Mutating a minibinder against a DUF2153 protein

The target is a DUF2153 domain-containing protein from Thermoprotei.

Target sequence: MSEFVKLFAANLTNWVEAQKAFLDTVEAVEKNLENADRLELILTTRAAFSHMVKTIEAFDKWLQDPFIVGHMPREMLLDVQRSVWEILKKLLELDIRHTTAFRDMLLKLSEDGKLNPVFFMPRGEQKPEERFRVSY

Starting binder sequence: MSEEEELEKFQKEILLNRLFTKLVKFLLRLIGKGKFLKYEEFAEAFKEEMEEDVKKGKVSEEDVEEILEQKKEPYEELLEIYFKYVYGR

Computed backbone of the complex, before any changes:
């Protein structure tokens, strides 16, 4: 196998490992924020989805380059698909689990009369209507 | 298997990987809008998404059907995750 093919295989492997590392970051946040800021965890998970979209777009561009395709290790194509799908499943599970839990918390606070719209106001740019929970 | 057949198989694998990236991007777009479609509805929506590429001859209808069939079971696993947290308290 040529040295160039080895460099491409290493780059593709590093690309997959970067996606796994991003997922590990989200999971670490989950473990360290037990009953803490669930909204921050949801936003971190959503940032990981955005990162995955950009990564998938980069991979698609690689597949359109005849030079890269001509030097790409075939076994890597199956590994990329499998890794992407497994990462997607884990991100989706985290997103649904914590979004659902957050929704349930808000509904309970609303039923108890404890939901305060002020929690949703931007802190550095508050306006006379600082009480809006949905206004920013 | 002949060298020609191996090349055609590899070119098919590249094409299916490109369809995979489009399928995942489309799925993530739907998820971002809060849409969790049954598989059959998702498959029809993806076929519609790919309609222009099929008309231009960039992919075949059979290739689109193939990636959808390959991902049917994985997609239904995603739906099970959704139902687990929305309905199975």

All structures and binding outcomes here are computed predictions, and none comes from an assay.

1. With the mutation L23M, the binder is predicted to bind less strongly than its parent, the best design so far. Binder Leu23 rests against target Trp85, whereas methionine only grazes it, and binder Thr21 loses its hydrogen bond to target Asp60. Branched leucine may fit the ring better. The starting design remains the parent.

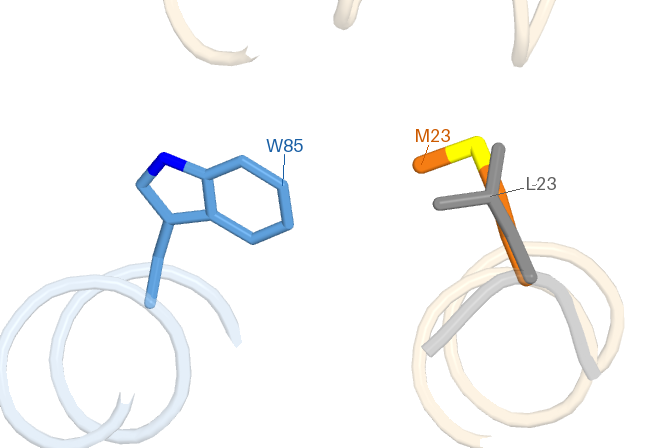
L23M beside target Trp85, with the old side chain in gray, the new one in orange and the target in blue. These views use one predicted model apiece and draw its polar contacts as dashes; the text follows the consensus of the predictions, so the two can differ.

2. The double mutant L27F, K71E may well bind less tightly than the parent, the predictions suggest. Phe27 loses the binder's light contact from that position with target Trp85 and Leu88, while binder position 71 switches its hydrogen bond from target Gln81 to Trp85. Either change could be responsible, and both are dropped.

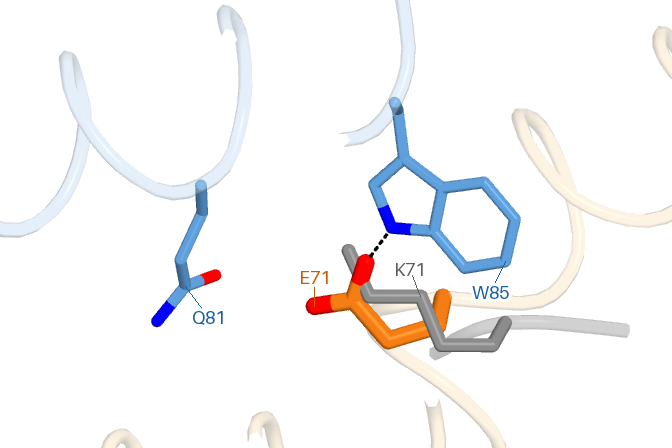
K71E with target Gln81 and Trp85.

3. The predicted effect of G32M on binding is favorable. Binder Gly32 has no lasting contact, but methionine reaches far enough to brush target Arg46, Phe49, Ser50 and Tyr136. Binder Val24 and Leu27 also settle against target Val84 and Trp85, respectively. Covering more surface probably helps, and this mutant becomes the parent.

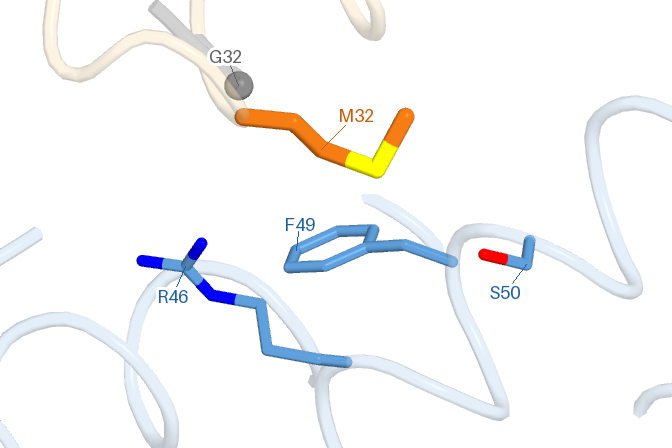
G32M with target Arg46, Phe49 and Ser50.

4. If the binder takes L23G and Y75R, it is expected to bind far less strongly, so neither is kept. Binder Leu23 and, more loosely, Tyr75 flank target Trp85. The mutant cannot be placed reliably, leaving its contacts unknown. Glycine may weaken the helix, and arginine may be a poor neighbor here.

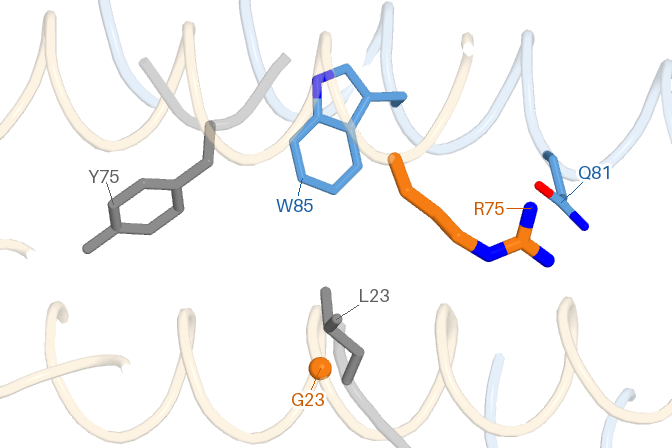
L23G and Y75R laid onto the parent's pose, with target Gln81 and Trp85.

5. Taken alone, I81W is predicted to bind far less tightly than the parent and is discarded. Binder Ile81, in the third helix, nestles against target Lys89 and Glu93. Tryptophan only skims them despite its size, which suggests that its rigid ring cannot settle into the same space.

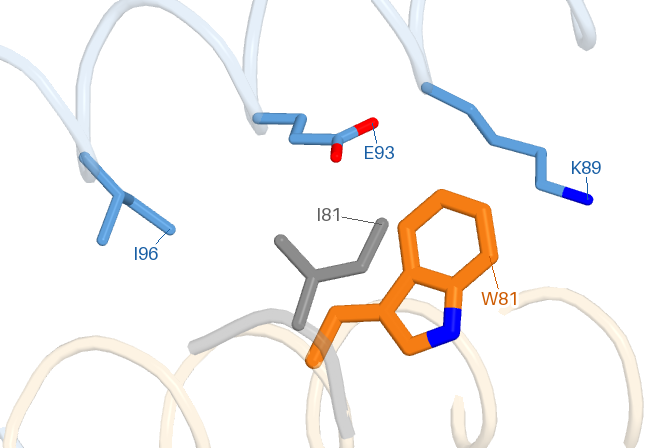
I81W with target Lys89, Glu93 and Ile96.

6. The computed effect of N17R with F36S is strongly detrimental, and the parent stays. Binder Arg17 lies against target Leu77 and Gln81, but Gln81 loses its hydrogen bonds to binder positions 17 and 71. In the binder's loop, Ser36 gives up phenylalanine's hold on target Leu92 and Ile96. This mutant cannot separate the polar losses from the hydrophobic ones.

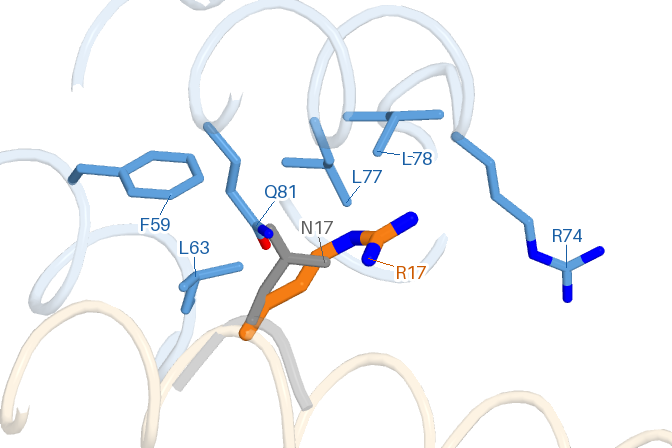
N17R with target residues including Leu77 and Gln81.

7. With F10W, the binder is expected to bind about as strongly as before. Binder Trp10 keeps phenylalanine's contacts with target Val69 and Arg74 and adds Leu77. The smaller ring seems sufficient, so the parent keeps Phe10.

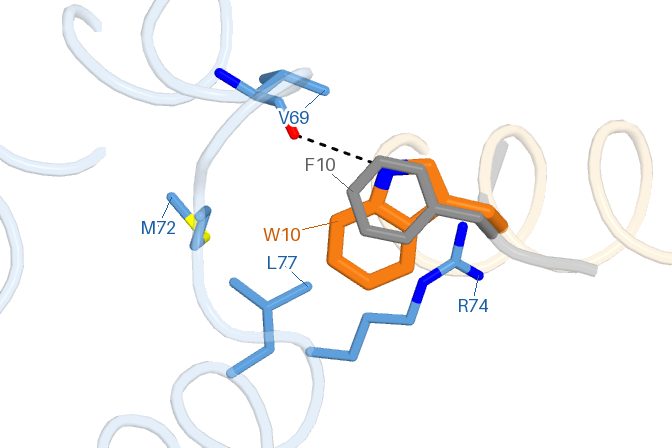
F10W with target Val69, Met72, Arg74 and Leu77.

8. On its own, N17H may well bind as tightly as the parent, going by the prediction. Like asparagine, binder His17 meets target Leu77 and hydrogen-bonds to Gln81, and it also reaches target Phe59, Leu63 and Val80. However, binder Thr21 loses its hydrogen bond to target Asp60. Gains and losses may cancel, and the mutation is left behind.

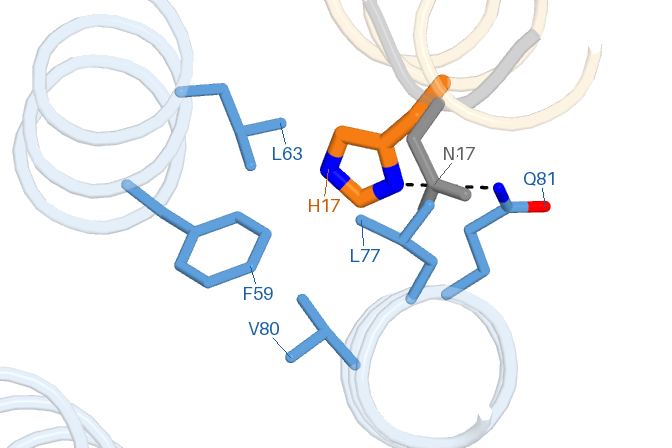
N17H with target Phe59, Leu63, Leu77, Val80 and Gln81.

9. The modelled effect of K71Q is favorable. Binder Lys71 hydrogen-bonds to target Gln81, while glutamine bonds to both Gln81 and Trp85. An amide can donate and accept hydrogen bonds, which plausibly suits this pair. Packing shifts too, with target Trp85 gaining binder Tyr75 and losing binder Leu23 and Val24. K71Q joins G32M in the parent.

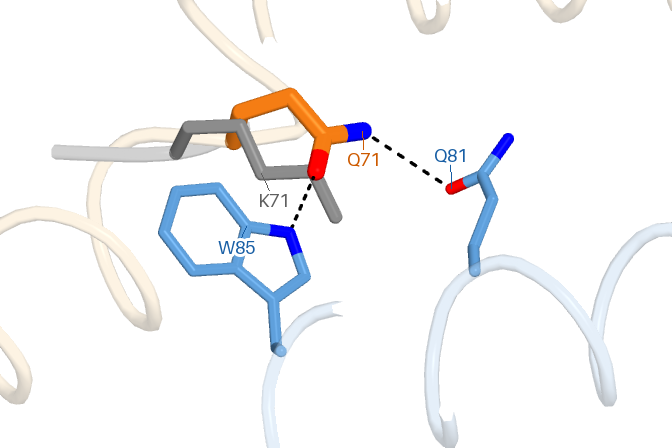
K71Q with target Gln81 and Trp85.

10. If the binder carries E49F, it is predicted to bind about as strongly. Position 49 sits in the binder's second helix, where neither glutamate nor phenylalanine makes lasting contact with the target. That probably explains the indifference, and Glu49 stays.

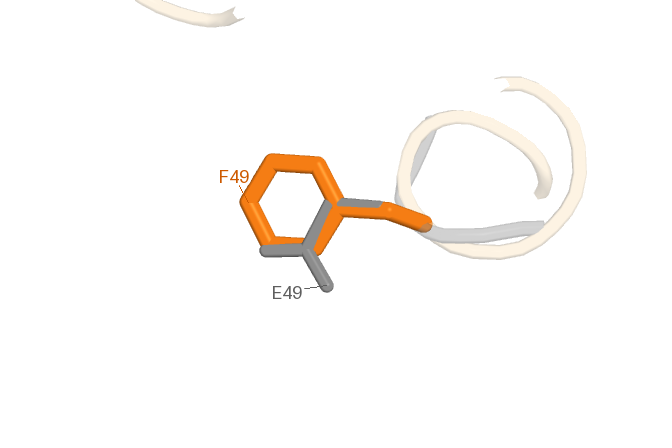
E49F, with no target residue near enough to draw.

11. Taken alone, E77K is expected to bind about as tightly as the parent. Binder Glu77 forms a salt bridge with target Lys89, and lysine abandons that contact. The bridge apparently contributes little, as is common for charge pairs exposed to water. The parent is unchanged.

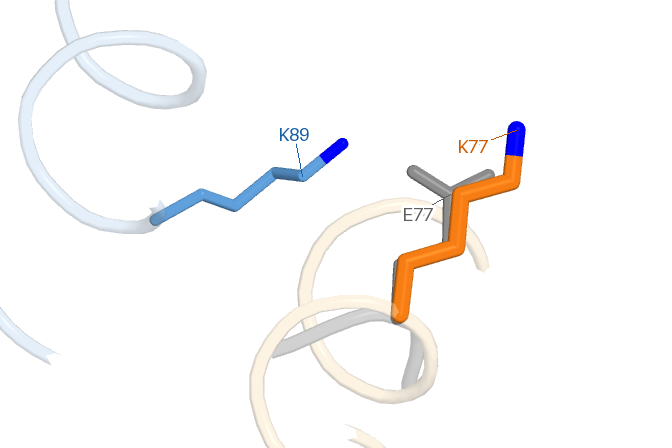
E77K with target Lys89.

12. The predicted effect of T21K with P74D is strongly detrimental, and both are rejected. Binder Lys21 trades threonine's hydrogen bond to target Asp60 for a salt bridge and loses target Phe59. Binder Asp74 stays against target Trp85 and adds a salt bridge to Lys89. Meanwhile, binder Lys25 loses its packing against target Ile56 and Glu57. The new charge pairs may not repay the disturbed fit, though neither mutation can be singled out.

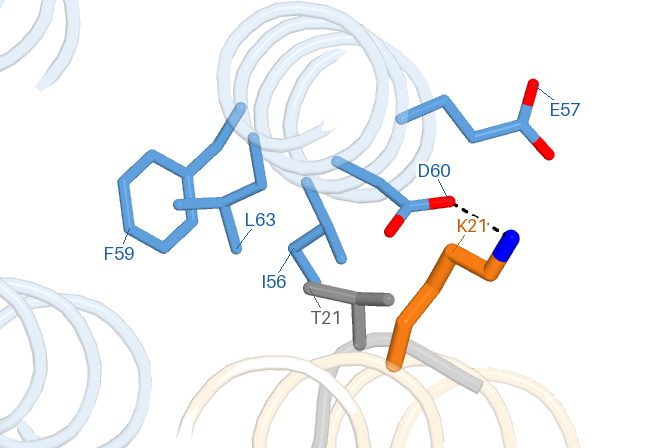
T21K with target Ile56, Glu57, Phe59, Asp60 and Leu63.

13. With K25R, the binder is computed to bind about as strongly. Either side chain lies along target Ile56 and Glu57 and forms a salt bridge with the latter. Both are long and positive, and they appear interchangeable here. The parent keeps Lys25.

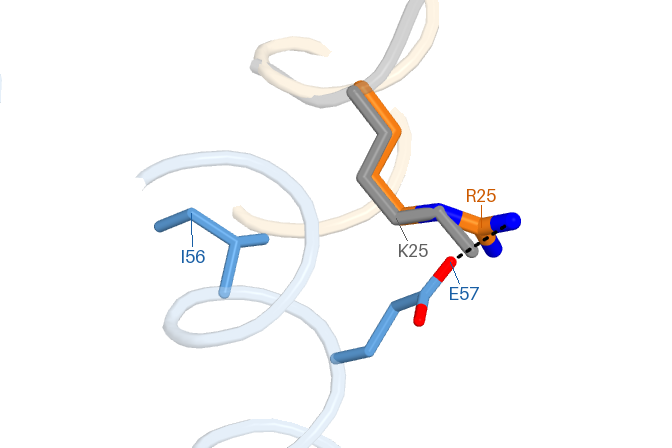
K25R with target Ile56 and Glu57.

14. The F36Y, Q71L mutant may well bind less tightly than the parent, by prediction, and is set aside. Binder Tyr36 keeps target Leu92 and adds Ile96. Binder Leu71 touches target Trp85 but cannot make glutamine's hydrogen bonds to it or Gln81. That loss is a plausible cause, although the paired mutations leave it unproven.

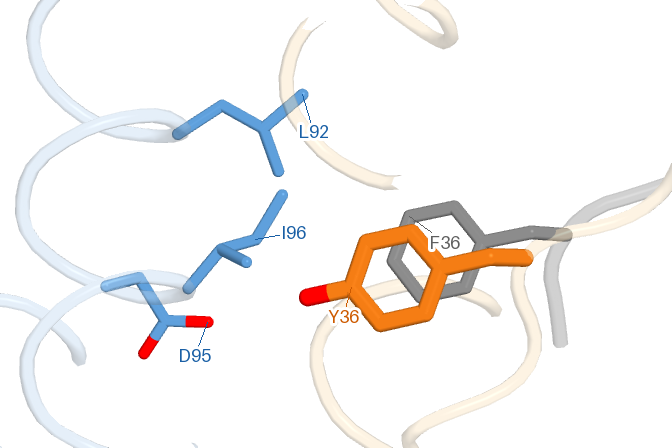
F36Y with target Leu92, Asp95 and Ile96.

15. The computed effect of Y85F is neutral. The ring at binder position 85 leans on target Ile96 with or without its hydroxyl, suggesting that this group is dispensable. Tyr85 remains in the parent.

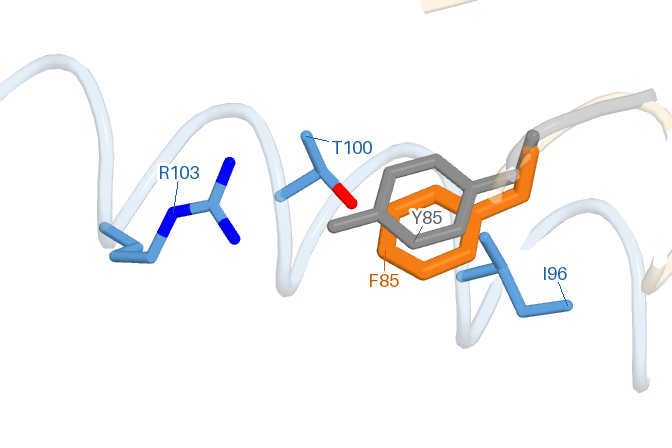
Y85F with target Ile96, Thr100 and Arg103.

16. If the binder takes M1H and L28I, it is predicted to bind more strongly. Binder position 1 has no lasting target contact either way, and Ile28 meets the same target residues as leucine: Phe49, Met52, Val53 and Leu88. Elsewhere, binder Ile14 gains target Leu63, binder Met32 settles against target Arg46, and binder Arg89 forms a salt bridge with target Asp104. Isoleucine may subtly reseat the helix, but neither mutation is tested alone. Both enter the parent.

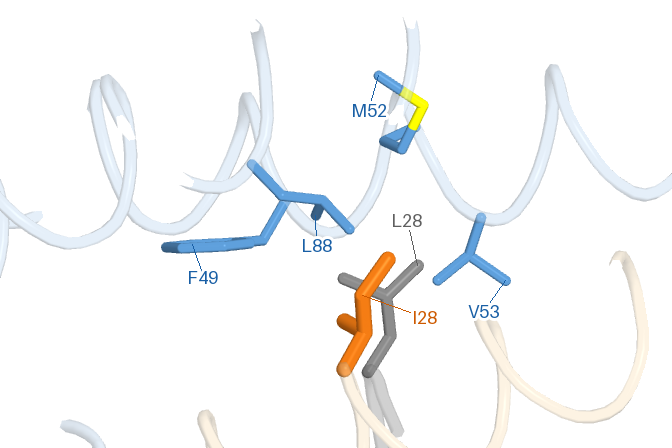
L28I with target Phe49, Met52, Val53 and Leu88.

17. Taken alone, F36V is expected to bind about as tightly as the parent. Target Leu92 loses contact with both binder position 36 and binder Ile81, with no evident cost. A large ring therefore seems optional in this loop, though the parent keeps Phe36.

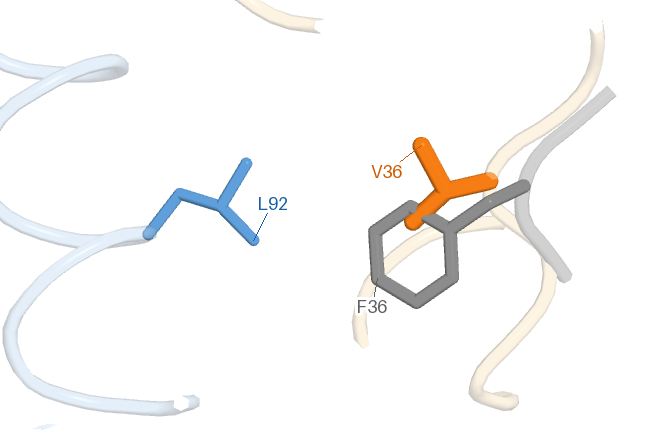
F36V with target Leu92.

The best design overall carries M1H, L28I, G32M and K71Q. It is predicted to bind far more strongly than the starting binder, and its interface is modelled with confidence.

Final binder sequence: HSEEEELEKFQKEILLNRLFTKLVKFLIRLIMKGKFLKYEEFAEAFKEEMEEDVKKGKVSEEDVEEILEQQKEPYEELLEIYFKYVYGR

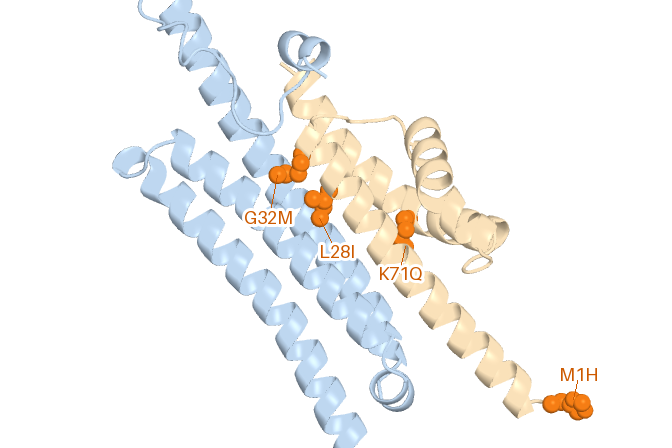
The final complex, with the target in pale blue, the binder in pale orange and the side chains that differ from the start as orange spheres.

So what does this target want? The predictions favor a largely hydrophobic face built from the binder's first and third helices. Binder Phe20, Leu27, Pro74, Tyr75 and Leu78 surround target Trp85, while Ile28 covers the patch around target Phe49 and methionine at 32 extends that cover toward target Arg46. Among the binder's polar positions, they favor glutamine at 71, linking target Gln81 and Trp85, and asparagine or histidine at 17, also bonding to Gln81.

The predictions tolerate phenylalanine or tryptophan at binder position 10, lysine or arginine at 25, and tyrosine or phenylalanine at 85, with some freedom at 36, 49 and 77. They disfavor methionine in place of binder Leu23 and, especially, tryptophan in place of Ile81. On the less direct evidence of double mutants, it also looks best to keep binder Thr21 and Pro74 and to avoid arginine at 17, glycine at 23, and glutamate or leucine at 71.